The surface this antibody Fv covers on ribosome-binding factor A, from the Patescibacteria group, is a patch of strands with neighboring loops and helices.

Target sequence: MNYRPLRVANLIRDELSQLILRGMEFSGALVTVTEVVVDKKLEGAAVKVSILPSGKALDALRALKNNEKRLQRELGRKLNIRPMPKIHFELDRGPEKAAGVEKLLLGG

Starting design: VH: QVQLVQSGAEVKKPGASVKVSCKASGYDFKLHLINWMRQAPGQGLEWMGWIFPYVDLPKYADKFQGRVTFTLDTSISTAYMELSRLRSDDTAVYYCARQDLQRNIAIDYWGQGTLVTVSS VL: DVVMTQSPLSLPVTLGQPASISCRSSQSLVSSSGNTFLHWYLQKPGQSPQLLIYKVSNRFSGVPDRFSGSGSGTDFTLKISRVEAEDVGVYYCMQNDFGSATFGQGTKLEIK

Co-folded model of the target and the binder:
């Protein structure tokens, strides 16, 4: 693998986590960045997010997607990366699935 | 049987740091927030921030940004709070508490508290 | 920042009588989803705080039904229908979202 995409992914994950945490409200949901994957041409970045509680996932994901261009611009101002990959949000259901299994094992 | 057990009382001099531990049991440690609060003698409750163990992501209250650090050891279900450059007005009981992310969203289970005394 | 203001700050009550505590937020606590994350806590003398009421009106596990919560927007109330000796302590309202949490300044309930 080319080390540059991994380095860019880490920079995006770290900065985007702070931008989301400090700059967006999700009506009683916690949105966290769990993984960023940057393609080898540095053209796109897939941003996986976890949304809890899971009943808020669709609304929060829609809000994130509606803000991709704004967040892209804020990332560009904070990170001195050329080219700056386009970000695309997608849902990580890992924490939701783990919570569902815990509930079943505890009988509730 | 959710339980949070904190480390014992500490006496510190101004300028020092303190690190309080919080061991959780009875639930899946990674799936809920750990919040930190403090209470100065005779005063109300003050929120310091939280940490989310699933992604090792802290959030600090603005007042404490730059002086407090939240860390984890997930292998032993333990959270830590370190407060640096202590002043006498940091004398307080420090609490860790769980914030439920599945249902009530409230800070529902609290540790017993850790008294930190800062005196010259 | 959301400021939570309680009244009264001191509440002497005759045993067996009702009590009421008010909590007011500096801005509406109604989220776009319609949820209101306003909670009530009791700190008994020498103890950690314990959750009484979550999301305005839901009693937490093990909380007696003489405790009830109500309100909306910026104005919230905790009621105790018949005060018992074990109800002595400091009551806090608290609002949270994932950006912050703020407590009211507390209401000390005493038996007179």
């Amino acid at each position: 693998m080319n080390y540059r995409p991994l380095r860019v992914a880490n920079l995006i994950r770290d900065e985007l986590s702070q931008l989301i945490l400090r700059g967006m409200e999700f009506s009683g949901a916690l949105v966290t960045v769990t993984e960023v994957v940057v393609d080898k041409k540095l053209e796109g970045a897939a941003v996986k997010v976890s949304i809890l509680p899971s009943g808020k996932a669709l609304d929060a994901l829609r809000a994130l997607k509606n803000n991709e261009k704004r967040l892209q611009r804020e990332l560009g101002r904070k990170l001195n990366i050329r080219p700056m990959p386009k970000i695309h949000f997608e849902l990580d259901r890992g924490p939701e699935k783990a919570a569902g299994v815990e509930k079943l094992l505890l009988g509730g | 049987q959710v339980q949070l057990v904190q480390s014992g009382a500490e006496v510190k001099k101004p300028g020092a740091s303190v690190k309080v531990s919080c061991k959780a049991s009875g639930y899946d440690f990674k799936l809920h927030l750990i919040n930190w609060m403090r209470q100065a003698p005779g005063q109300g409750l003050e929120w310091m921030g939280w940490i989310f163990p699933y992604v090792d992501l802290p959030k600090y209250a603005d007042k404490f940004q730059g002086r407090v650090t939240f860390t984890l050891d997930t292998s032993i279900s333990t959270a830590y709070m370190e407060l640096s450059r202590l002043r006498s007005d940091d004398t307080a009981v420090y609490y860790c508490a769980r914030q439920d992310l599945q249902r009530n969203i409230a800070i529902d289970y609290w540790g017993q508290g850790t008294l930190v005394t800062v005196s010259s | 920042d959301v400021v939570m203001t309680q009244s009264p700050l001191s509440l002497p009550v005759t045993l067996g009588q009702p009590a009421s505590i008010s909590c007011r937020s500096s801005q509406s606590l109604v989220s776009s989803s319609g949820n209101t994350f306003l909670h009530w806590y009791l700190q008994k003398p020498g103890q950690s705080p314990q959750l009484l009421i979550y999301k305005v009106s839901n009693r937490f596990s093990g909380v007696p039904d003489r405790f009830s919560g109500s309100g909306s927007g910026t104005d919230f109330t905790l009621k105790i229908s018949r005060v018992e000796a074990e109800d002595v302590g400091v009551y806090y309202c608290m609002q949270n979202d994932f950006g912050s949490a703020t407590f009211g300044q507390g209401t000390k309930l005493e038996i007179k």

Binder residues are marked HC (heavy chain) or LC (light chain), unmarked residues belong to the target, and numbering is sequential along each chain. All the structures here, and every gain, loss or neutral effect, are computational estimates rather than measurements.

If LC N35->W went into the binder, would the complex with the target be more or less stable?

Prediction: About as stable as with the starting design. This CDR-L1 asparagine only grazes K56, and tryptophan finds no lasting contact, so its large ring appears to go unused. The asparagine stays.

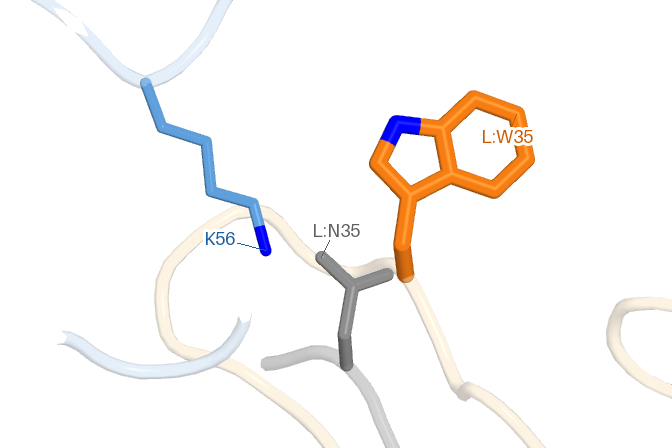
LC N35->W is shown with target K56, the old side chain in gray, the new one in orange and the target residue in blue. Throughout, dashed lines are the polar contacts of just the one model drawn; the text counts only contacts that most of the models share.

What's the binding verdict on HC L31->V?

Prediction: Indifferent, with no real change. In CDR-H1, leucine rests against A98, A99 and E102 on a target helix, while the shorter valine just brushes A98. HC I105 also leaves P53, and LC S32 loses its backbone hydrogen bond to S27. The contacts do not explain why these losses cost so little. Leucine is kept.

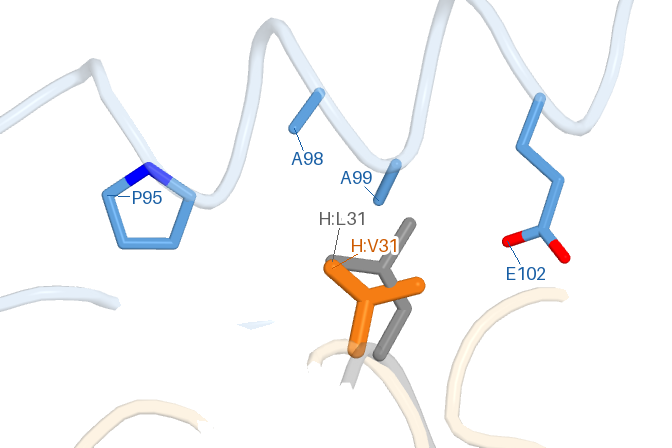
HC L31->V is shown with target P95, A98, A99 and E102.

Would HC W50->Y hurt how this binder sticks to the target?

Prediction: Yes, it is expected to hurt. The CDR-H2 tryptophan lies against L21 and L30, and with tyrosine the binder cannot be placed reliably on the target. A smaller ring with a polar hydroxyl may cover these leucines less well. Tryptophan remains.

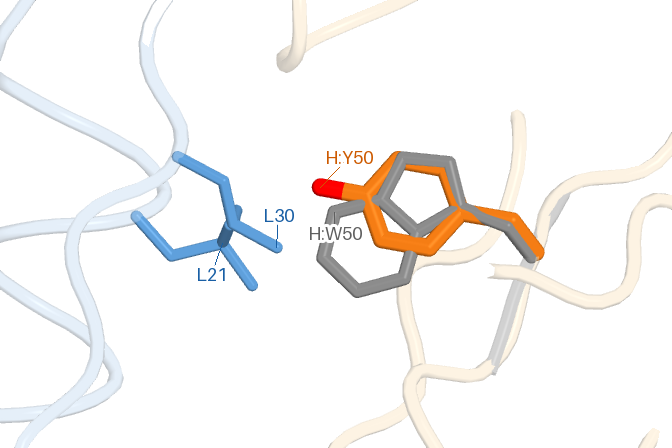
HC W50->Y is laid onto the earlier design's pose, with target L21 and L30.

Would HC V55->I strengthen how the binder grips the target?

Prediction: No, it weakens the modelled grip. This CDR-H2 valine sits against T32 and T34 on a target strand. Isoleucine's extra carbon may crowd a close fit, though the variant's position is too uncertain to show it. The replacement is dropped.

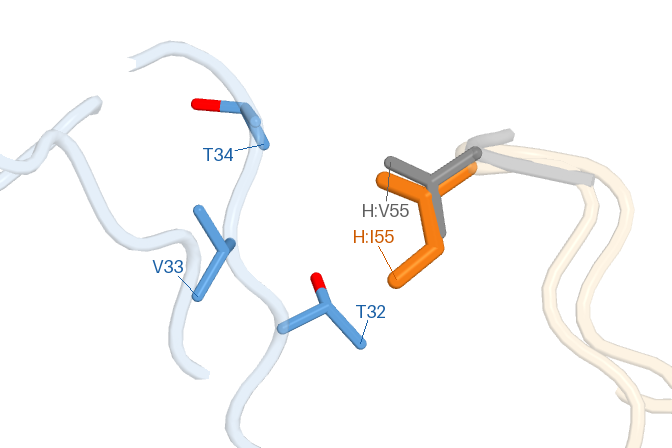
HC V55->I is overlaid on the earlier design's pose, with target T32, V33 and T34.

I'm worried HC H32->Y might wreck binding. Should I be?

Prediction: No, it should enhance it. Histidine at this CDR-H1 position hardly reaches E102, whereas tyrosine hydrogen-bonds to it, probably because the longer side chain brings a hydroxyl within range of the carboxylate. HC Q102 also gains a hydrogen bond to the backbone of S54. This variant becomes the best design so far.

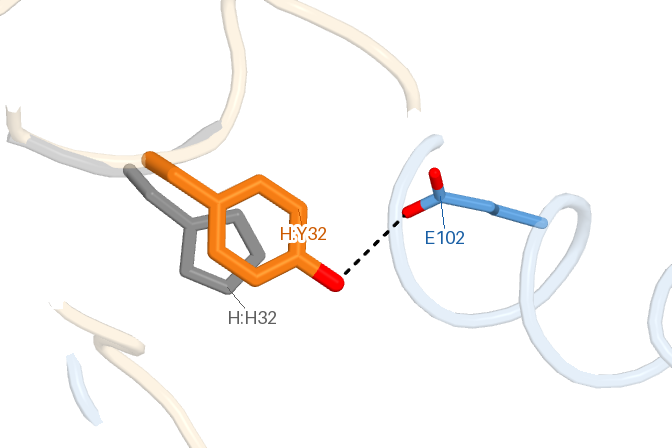
HC H32->Y is shown with target E102.

How does HC D28->I look for binding?

Prediction: Promising, as computed binding improves. Isoleucine keeps this CDR-H1 position's backbone hydrogen bond to E102 and adds packing against the same residue. That packing may explain the gain, along with the removal of a negative charge that lies near E102 in the starting design. The replacement is carried forward.

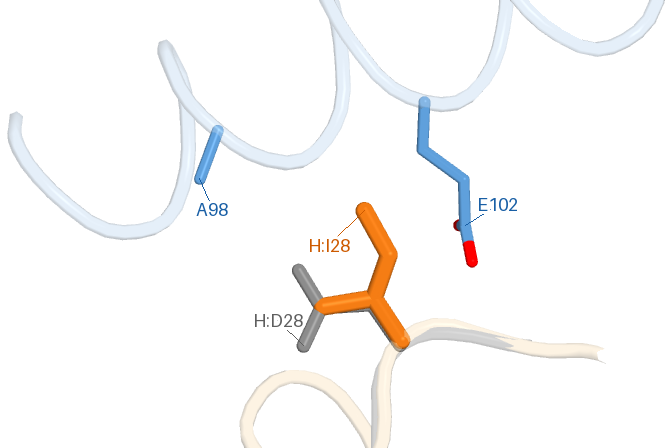
HC D28->I is shown with target A98 and E102.

If LC S33->D went into the binder, would the complex be more or less stable?

Prediction: About as stable as with the best design so far. Serine in CDR-L1 touches K56 and hydrogen-bonds to it. Aspartate instead forms a salt bridge with K56 and leans on S27. The cost of pulling water away from the charges may cancel what their pairing offers. Serine stays.

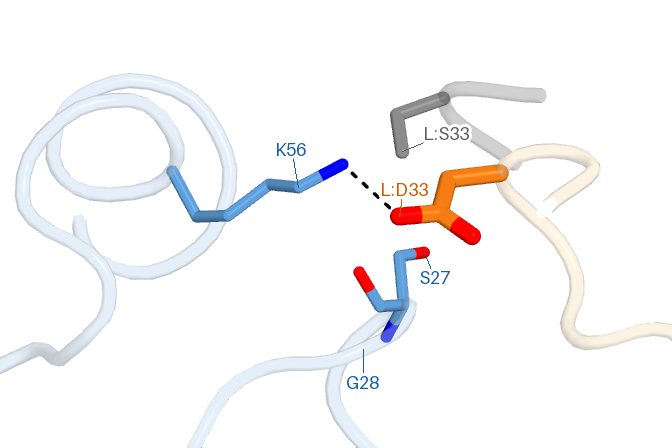
LC S33->D is shown with target S27, G28 and K56.

What's the binding verdict on HC Y54->H?

Prediction: Unfavorable, with much weaker binding expected. In the best design so far, this CDR-H2 tyrosine spans T34 on a strand and P95 on a helix. Histidine holds only P95, and the binder shifts on the target. LC D97 moves away from the similarly charged E25, but any relief falls short. The larger ring seems to brace the binder in place, and it is retained.

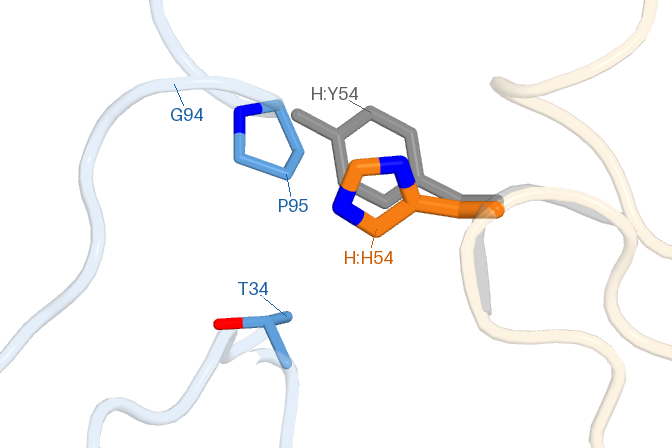
HC Y54->H is shown with target T34, G94 and P95.

Would HC I28->F together with LC G99->Y hurt how this binder sticks to the target?

Prediction: No, the pair should help, actually. Phenylalanine preserves isoleucine's contacts with E102 and extends along the helix to the nonpolar V101 and L105. In CDR-L3, where glycine has no lasting contact, tyrosine settles against L21 and L30 and hydrogen-bonds to the backbone of V31.

Elsewhere, HC Q102 adds a hydrogen bond to S54, LC F98 meets P53, and LC D97 is no longer near E25. Both new rings plausibly bury hydrophobic surface, but they arrive together, so neither can claim the gain alone. Both enter the best design so far.

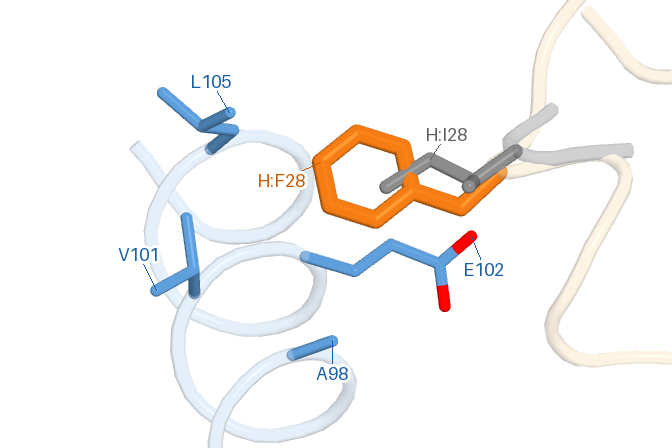
HC I28->F is shown with target A98, V101, E102 and L105.

Would HC Q102->E strengthen how the binder grips the target?

Prediction: No, modelled binding stays roughly where it is. Both residues at this CDR-H3 position hydrogen-bond to the side chain and backbone of S54, which suggests that a charge is not needed there. Glutamate adds contact with P53, while LC S33 loses touch with K56. Glutamine is kept.

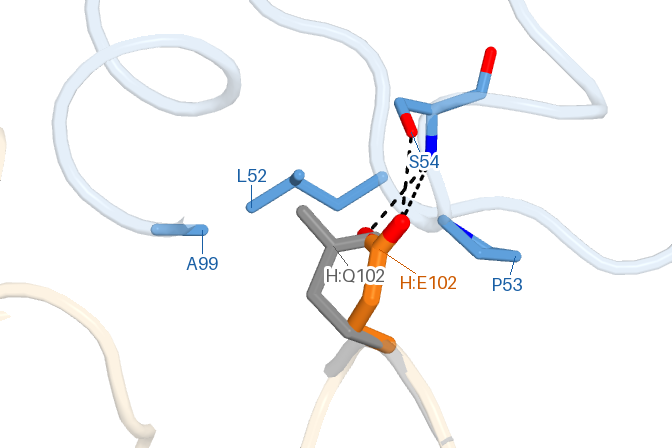
HC Q102->E is shown with target L52, P53, S54 and A99.

I'm worried HC L101->V might wreck binding. Should I be?

Prediction: Yes, binding is expected to worsen. The CDR-H3 leucine bridges L30 and L52 on the target's strands, but valine reaches only L52. HC Q102 trades its hydrogen bonds to S54 for contact with A99, HC F28 loses L105, and LC D97 comes near E25 again. Shortening this side chain appears to unsettle the wider interface, so leucine stays.

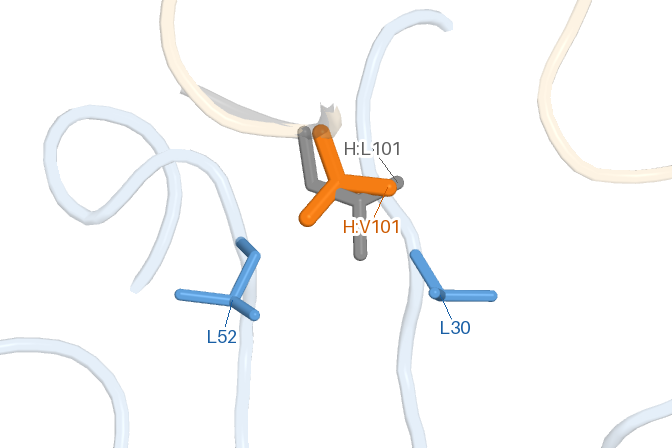
HC L101->V is shown with target L30 and L52.

How does LC Y99->H look for binding?

Prediction: Unremarkable, with computed binding about the same. Histidine gives up tyrosine's packing against L21 and L30 and its bond to V31, and hydrogen-bonds to the backbone of L21 instead. HC I105 takes over from LC F98 at P53, and LC S33 leaves K56. The new contacts may offset the lost ones. Tyrosine remains, though it does not seem essential.

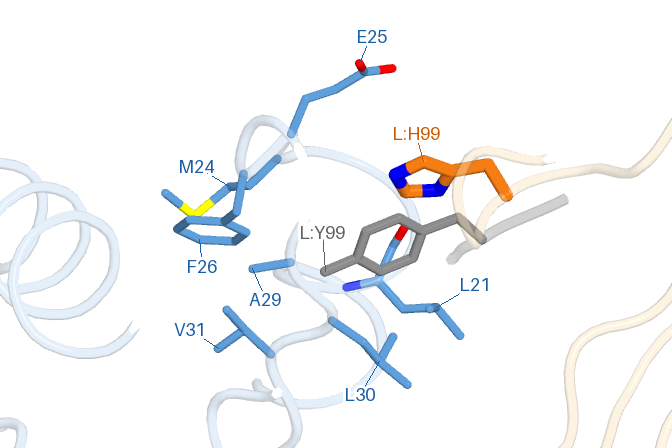
LC Y99->H is shown with target residues including L21, L30 and V31.

If LC S32->G went into the binder, would the complex be more or less stable?

Prediction: About equally stable. In the best design so far, this CDR-L1 serine holds S27 through a backbone hydrogen bond, which glycine makes too. The side chain therefore seems to contribute little. The replacement is not adopted.

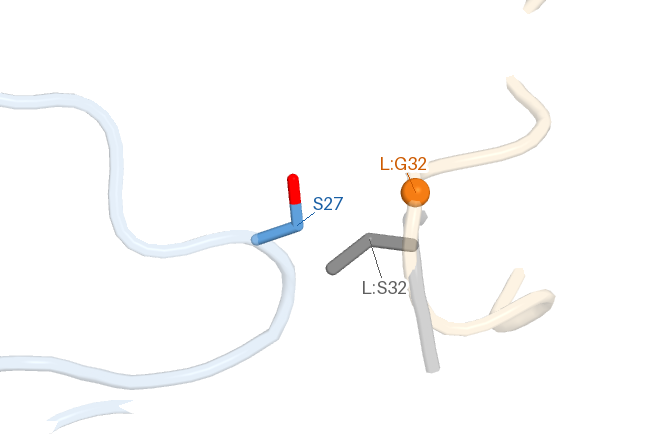
LC S32->G is shown with target S27.

What's the binding verdict on HC F28->D?

Prediction: Unfavorable, with weaker binding expected. Restoring the original aspartate removes this position's contacts with V101, E102 and L105. Nearby, HC Y32 loses its hold on E102 and HC L31 leaves A99. A carboxylate is a poor partner for the nonpolar side chains and may repel E102, loosening CDR-H1 from the helix. Phenylalanine is retained.

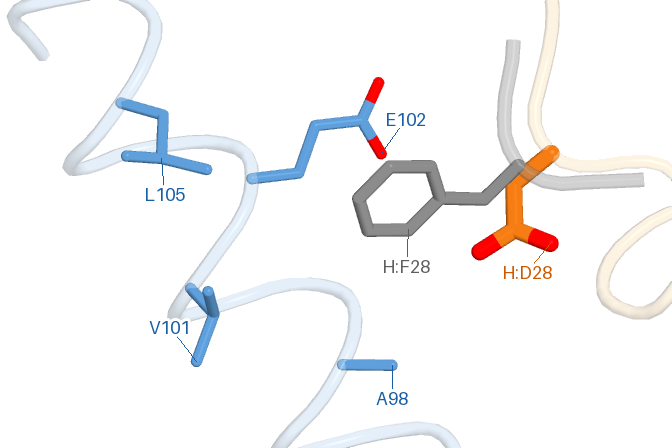
HC F28->D is shown with target A98, V101, E102 and L105.

Would HC W50->I hurt how this binder sticks to the target?

Prediction: Yes, it is expected to hurt badly. Tryptophan covers L21 and L30, while the isoleucine variant has no trustworthy placement from which to read contacts. Since tyrosine also does worse, neither an aromatic ring nor hydrophobicity alone seems enough, and the breadth of the indole may be what counts. Tryptophan stays.

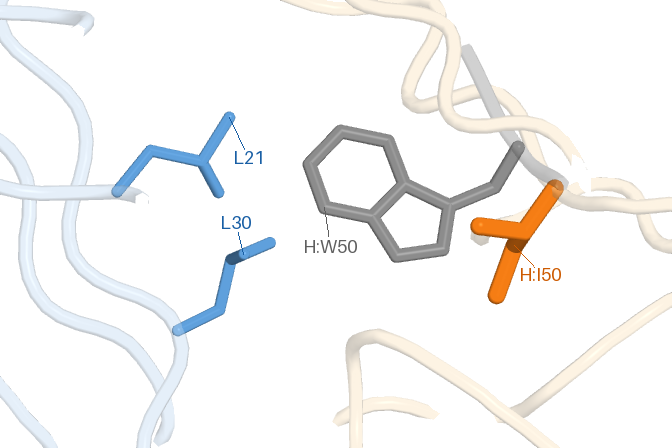
HC W50->I is laid onto the earlier design's pose, with target L21 and L30.

The best design overall carries HC D28->F (by way of isoleucine), HC H32->Y and LC G99->Y. It is predicted to bind far better than the starting design, with moderate confidence in the modelled interface.

Final design: VH: QVQLVQSGAEVKKPGASVKVSCKASGYFFKLYLINWMRQAPGQGLEWMGWIFPYVDLPKYADKFQGRVTFTLDTSISTAYMELSRLRSDDTAVYYCARQDLQRNIAIDYWGQGTLVTVSS VL: DVVMTQSPLSLPVTLGQPASISCRSSQSLVSSSGNTFLHWYLQKPGQSPQLLIYKVSNRFSGVPDRFSGSGSGTDFTLKISRVEAEDVGVYYCMQNDFYSATFGQGTKLEIK

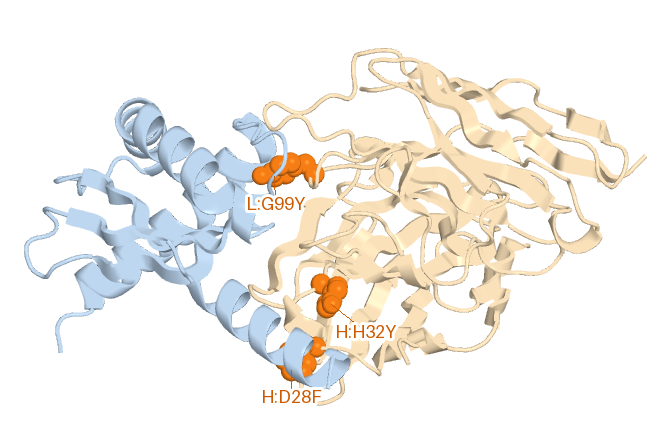
The whole final complex is shown with the target in pale blue, the binder in pale orange and the side chains that differ from the start as orange spheres.

So what does this target want from a binder?

The predictions favor broad hydrophobic cover over L21, L30 and L52, with tryptophan at HC 50 and leucine at HC 101. Beside them, LC 99 takes tyrosine or histidine about equally well, each bonding to the target's backbone. Around T32, T34 and P95, the preferred fit is tyrosine at HC 54 and valine at HC 55. Along the helix bearing V101, E102 and L105, the predictions favor a sizeable nonpolar residue such as phenylalanine at HC 28 and a tyrosine at HC 32 that can hydrogen-bond to E102.

The replacements tried in CDR-L1, at HC 31 and at HC 102 make little predicted difference, even when one adds a salt bridge. The changes to avoid, as modelled, are aspartate at HC 28, extra bulk at HC 55, and smaller side chains at HC 101 or, above all, at HC 50 and HC 54.